The target is a sulfotransferase from Alphaproteobacteria.

Target sequence: MSTQTLIYCVGAAKAGTSWLFDYLYNHPETYFPTVKELNYWNSVAMGAGEFYRGELARRKGEIAARHAVTRDEDIHAYQLQSMADIEEWLVTFDGKTRDDKAYLGFIGAGLRDAKLVGDFSPGYALLGPEWFAEMAKSHENVKFLYLLREPVDRLWSHFRMNAGGDEAAATSMVDGYLSGGEENVARRSNYRRTVKRLMQAVPRDRLHVELYERLFTEEALEKMCDFLGIEMIPADFGKRVHGSPEAGLDPARRARLQSALKPQYNFIERYMGAVPVEWQERMVAA

Starting minibinder sequence: GSSPDDGNGFLSDEEWEEYKNSEDDSPKDDALPKRDIAFFEMVNSGSEEGIEAAEKARKYSDEITEPQKGDPESTTEDGLIQAVHLVLAE

All structures and binding outcomes here are computed predictions, not measurements.

## Mutant 1

Do Phe10Asn and Trp16Tyr in the binder weaken its interaction with the target?

Prediction: No, the modelled interaction is essentially unaffected, and the starting design remains the parent sequence. In a loop, Asn10 keeps phenylalanine's backbone hydrogen bond to target Tyr271 and its contact with Met272, but loses Gly273. In helix 1, Tyr16 rests against target Met199 and Arg204 as tryptophan does, suggesting that a smaller aromatic ring can serve.

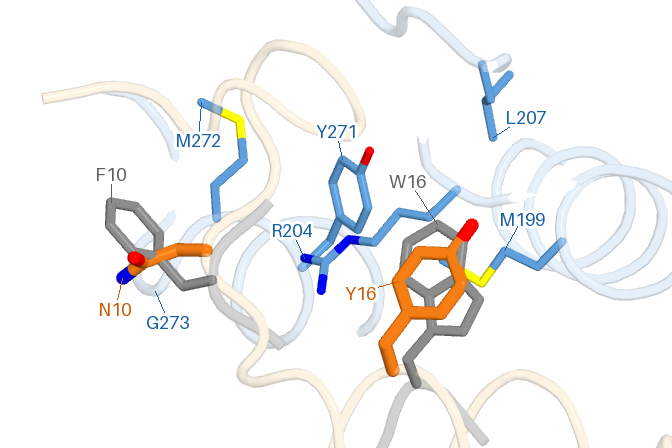
Phe10Asn and Trp16Tyr, with old side chains gray, new ones orange, and target residues including Met199, Arg204, Tyr271 and Met272 blue. Dashes in these pictures mark polar contacts in a single prediction; the text goes by what most predictions agree on, which may be fewer bonds.

## Mutant 2

If Ser61Met goes into the binder, is the complex more or less stable?

Prediction: More stable, and the change enters the parent sequence. Serine in helix 3 hardly reaches target Glu55, whereas methionine lies against it, so length probably helps. Binder Gly7 and Asn8 also gain hydrogen bonds, which may contribute.

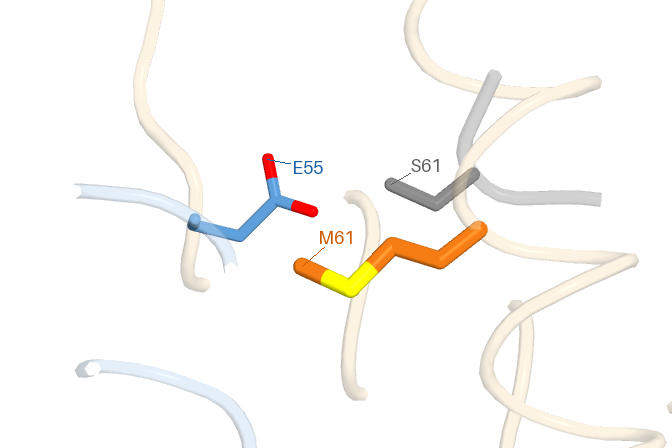
Ser61Met beside target Glu55.

## Mutant 3

Is Pro33Met a change I'd regret ordering?

Prediction: No, computed binding improves, and Met33 is carried forward. Proline in helix 2 only grazes target Arg187. Methionine reaches target Met46 and Leu126, a hydrophobic patch that plausibly suits its flexible, nonpolar side chain. Elsewhere, binder Asp6 and Asp25 gain salt bridges while Asn8 loses hydrogen bonds.

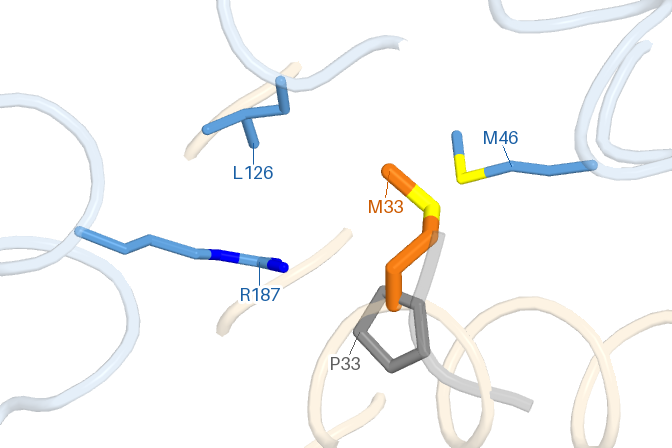
Pro33Met with target Met46, Leu126 and Arg187.

## Mutant 4

With Glu23Asp and Glu77Ser, does the binder hold the target more firmly?

Prediction: No, about as firmly as before, so neither is kept. Loop residue 23 loses its backbone hydrogen bond to target Lys196. In helix 4, Ser77 gives up glutamate's salt bridge with target Arg188 but hydrogen-bonds to target Glu37 and Asn39, which may offset the losses.

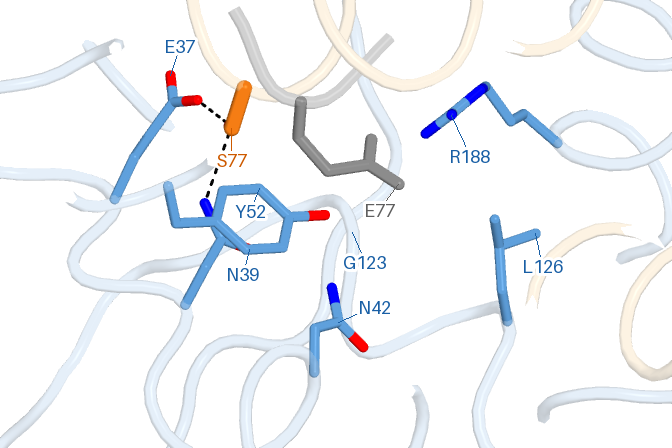
Glu77Ser with target Glu37, Asn39, Tyr52 and Arg188.

## Mutant 5

Would Glu73Asp and Glu77Met strengthen the binder's grip?

Prediction: No, expected binding stays roughly where it is, and the parent sequence stands. Loop residue 73 leaves target Ser18 and sits near the like charge of target Glu37. Met77 retains contact with target Tyr52 but loses Asn39, Gly123 and the Arg188 salt bridge. The contacts do not explain why this costs so little.

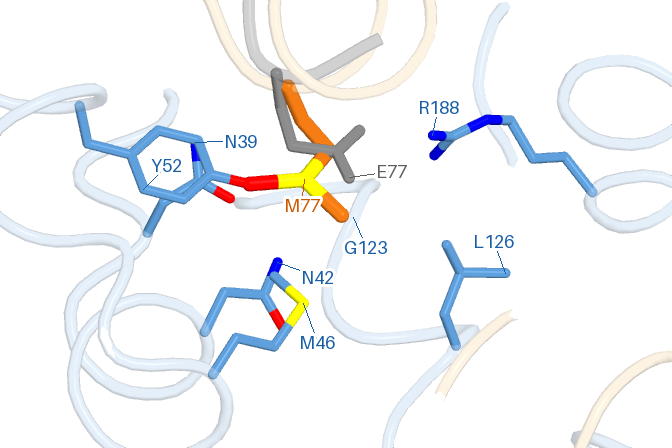
Glu77Met with target Asn39, Tyr52, Gly123 and Arg188.

## Mutant 6

Do Glu77Tyr and His85Tyr weaken the interaction?

Prediction: No, it is much the same, and neither helix 4 change is retained. Tyr77 trades the salt bridge for glancing contact with target Glu37, Tyr52 and Arg188, while Tyr85 meets target Asn184 as histidine does. The charge at binder position 77 appears dispensable.

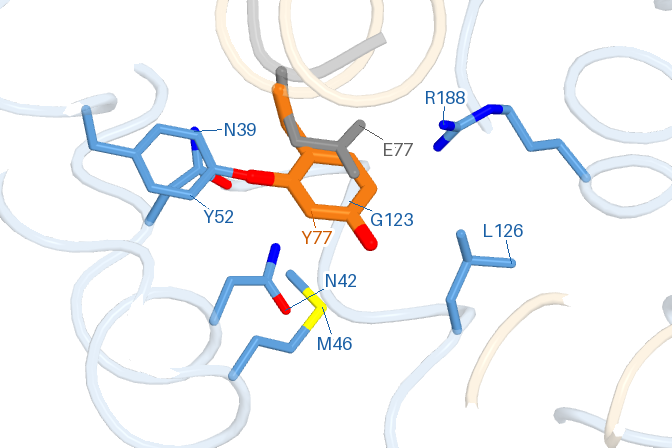
Glu77Tyr with target Asn39, Tyr52 and Arg188.

## Mutant 7

If the binder carries Ser26Asn, is the complex more or less stable?

Prediction: Less stable, so Ser26 stays. This loop serine hydrogen-bonds to target Asn190 and Arg193 and nestles against the arginine. Asparagine manages only a backbone hydrogen bond to Arg193, suggesting that the compact hydroxyl fits where a longer amide does not.

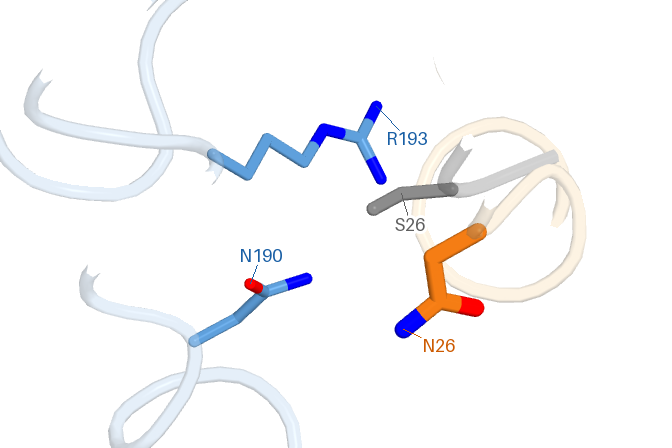
Ser26Asn with target Asn190 and Arg193.

## Mutant 8

Would I regret ordering Phe10Asn together with Met61Arg?

Prediction: No, modelled binding improves, and both join the parent sequence. Asn10 loses contact with target Gly273 but adds a hydrogen bond to the backbone of target Met272. Arg61 keeps methionine's contact with target Glu55 and adds a salt bridge to it, despite lying near the positive target Arg58. Either new polar contact could help, and neither change can take the credit alone.

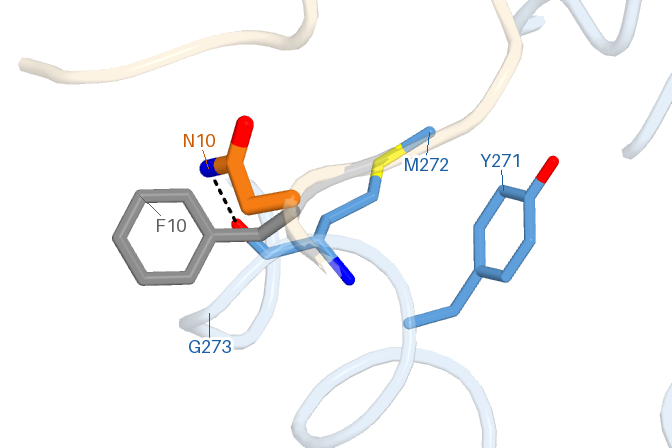
Phe10Asn with target Tyr271, Met272 and Gly273.

## Mutant 9

Given Ser12Tyr, does the binder hold on more firmly?

Prediction: No, less firmly, and the change is dropped. Both serine and tyrosine at this loop position merely brush target Arg204, so the ring adds bulk without finding a partner. The contacts offer no clear reason for the decline.

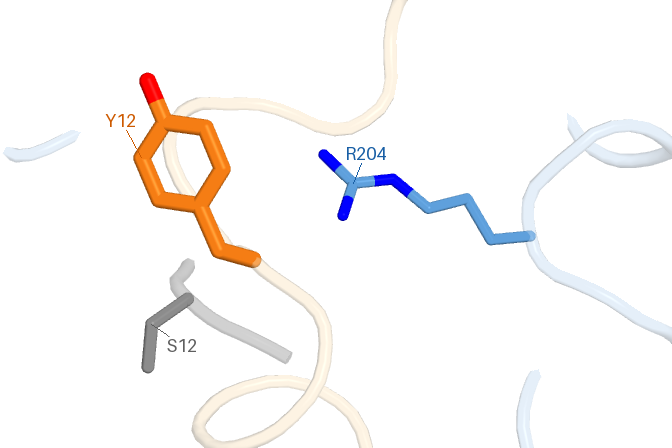
Ser12Tyr beside target Arg204.

## Mutant 10

Would Pro67Ile strengthen how the binder grips the target?

Prediction: Yes, computed binding strengthens, and Ile67 is kept. Proline in helix 3 skims target Gly164, whereas isoleucine settles against target Ala163. Added nonpolar contact may help, as may removing a proline from a helix. Binder Asp29 also gains a salt bridge with target Arg193, and binder Thr76 and Glu77 gain hydrogen bonds to target Glu37.

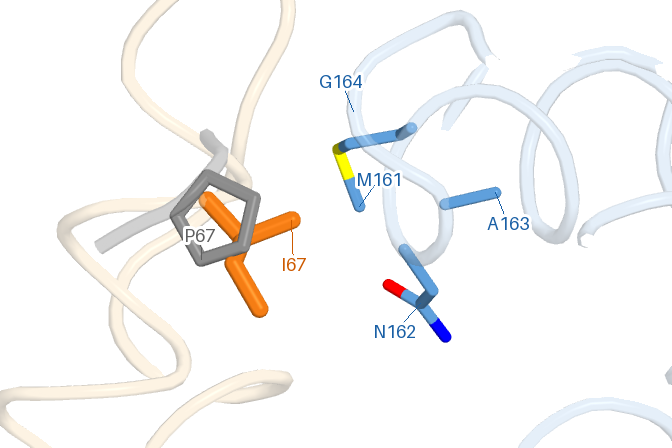
Pro67Ile with target Met161, Asn162, Ala163 and Gly164.

## Mutant 11

Does Phe39Leu weaken the interaction?

Prediction: Yes, the modelled interaction weakens, so Phe39 remains. Its ring extends from helix 2 to target Phe51, while leucine makes no lasting contact with the target. Hydrophobicity alone seems insufficient without the reach or flat face of the ring.

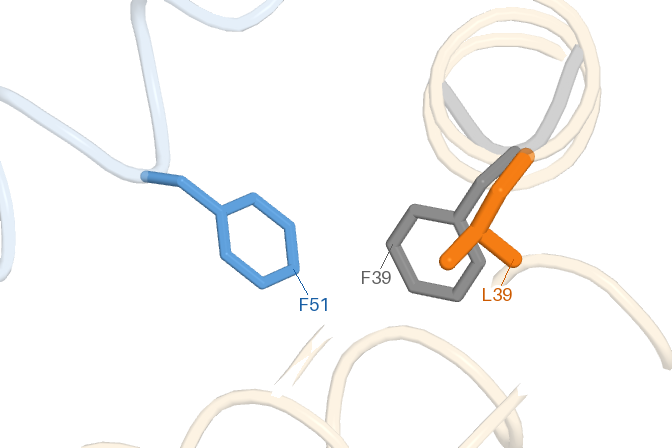
Phe39Leu beside target Phe51.

## Mutant 12

If Ile37Thr and Arg61Met go in together, is the complex more or less stable?

Prediction: About equally stable, leaving the parent sequence as it is. In helix 2, Thr37 nearly loses isoleucine's contact with target Met46. Met61 gives up the salt bridge to target Glu55 and leans on target Phe51 instead. That contact and new packing elsewhere may compensate, so the bridge does not look essential.

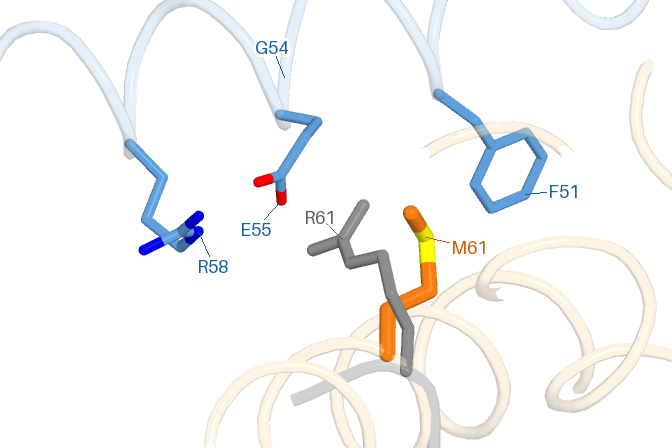
Arg61Met with target Phe51, Glu55 and Arg58.

## Mutant 13

As far as binding goes, would I regret ordering Asn8Arg?

Prediction: Not really; expected binding is unchanged, and Asn8 stays. Arginine in this loop keeps the backbone hydrogen bond to target Arg204 and adds one to target Tyr271. However, it loses asparagine's packing against Arg204 and puts a like charge nearby, perhaps cancelling the gain.

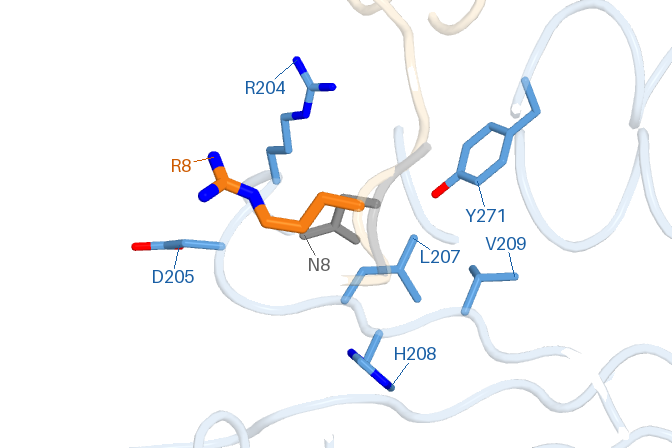
Asn8Arg with target Arg204, Tyr271 and their neighbours.

## Mutant 14

With Ser2Thr and Ile81Phe, is the binder's hold any firmer?

Prediction: No, it is about as firm as before, and neither is adopted. Loop residue 2 has no persistent target contact in either form. In helix 4, Phe81 exchanges isoleucine's contact with target Asn184 for Met46 and Leu126. These suit an aromatic ring, but contacts lost by binder Asp29, Glu77 and His85 may balance any benefit.

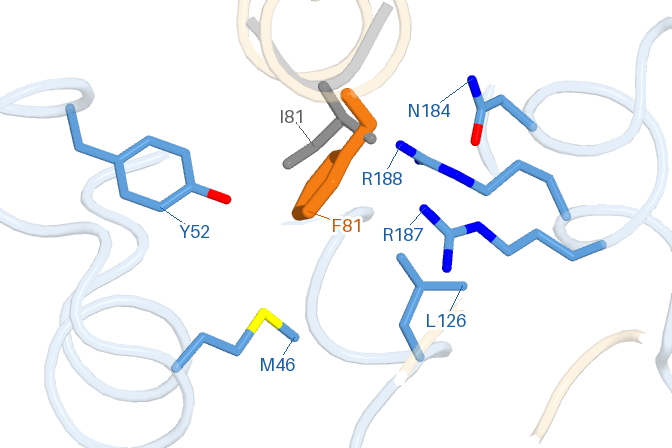
Ile81Phe with target Met46, Leu126 and Asn184.

## Mutant 15

Would Asp36Glu tighten the binder's grip?

Prediction: No, computed binding stays about level, and Asp36 remains. Both acids form a salt bridge from helix 2 to target Arg187, whose flexible side chain probably accommodates either length.

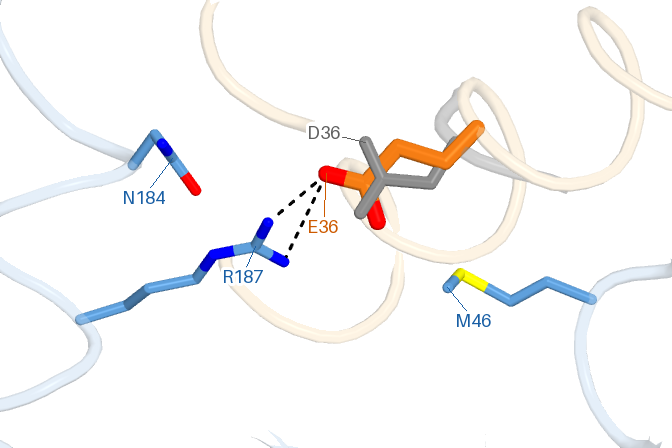
Asp36Glu with target Met46, Asn184 and Arg187.

## Mutant 16

Do Gly7Met and Trp16Asp weaken the interaction?

Prediction: Yes, it weakens in the model, and both are discarded. Loop residue Met7 touches target Val209, Glu210, Leu211 and Met272 but loses glycine's backbone hydrogen bond to Val209. Asp16 loses tryptophan's contacts with target Leu207 and Tyr271, and it forms a salt bridge with target Arg204 while binder Asp13 loses its own. Removing the aromatic ring is a plausible cause, though the two changes cannot be separated.

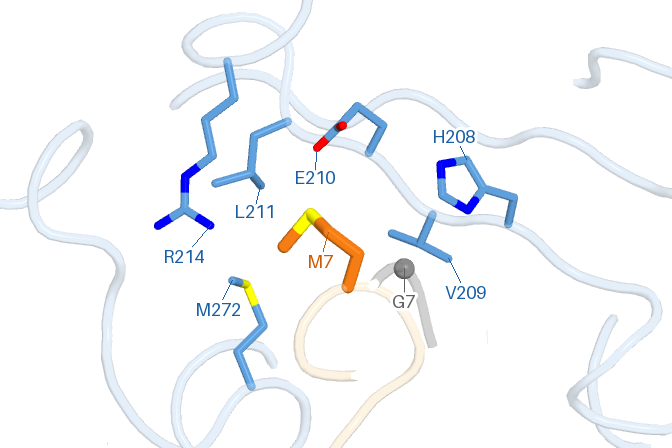
Gly7Met with target Val209, Glu210, Leu211 and Met272.

## What the predictions favor

The best design is mutant 10, which carries Phe10Asn, Pro33Met, Ser61Arg and Pro67Ile relative to the start. It is predicted to bind far better than the starting design, and its interface is modelled with confidence.

Final sequence: GSSPDDGNGNLSDEEWEEYKNSEDDSPKDDALMKRDIAFFEMVNSGSEEGIEAAEKARKYRDEITEIQKGDPESTTEDGLIQAVHLVLAE

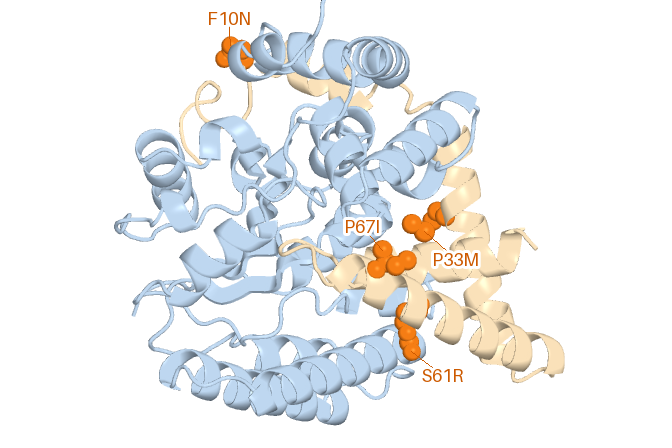
The final complex, with the target pale blue, the binder pale orange, and side chains that differ from the start as orange spheres.

The predictions favor large nonpolar side chains on two target surfaces. Binder Met33, Phe39, Phe40 and Leu80 cover the region around target Met46, Phe51, Tyr52 and Leu126. Binder Trp16 and Tyr19 set aromatic rings against target Met199, while nearby binder Gly7 and Asn10 pair their backbones with target Val209 and Tyr271.

The target's arginines attract acidic and small polar partners. Binder Asp24, Asp29 and Asp30 engage target Arg193 and Arg197, and binder Ser26 hydrogen-bonds to target Asn190. Either acid at binder position 36 pairs with target Arg187, and binder Asp78 with target Arg188. In helix 3, the predictions favor a long side chain at 61, either methionine or arginine, and isoleucine over proline at 67. Binder position 77 appears to tolerate varied chemistry, although it is only changed alongside other positions.

The changes to avoid, on these predictions, are asparagine at 26, tyrosine at 12, leucine at 39, and methionine at 7 combined with aspartate at 16.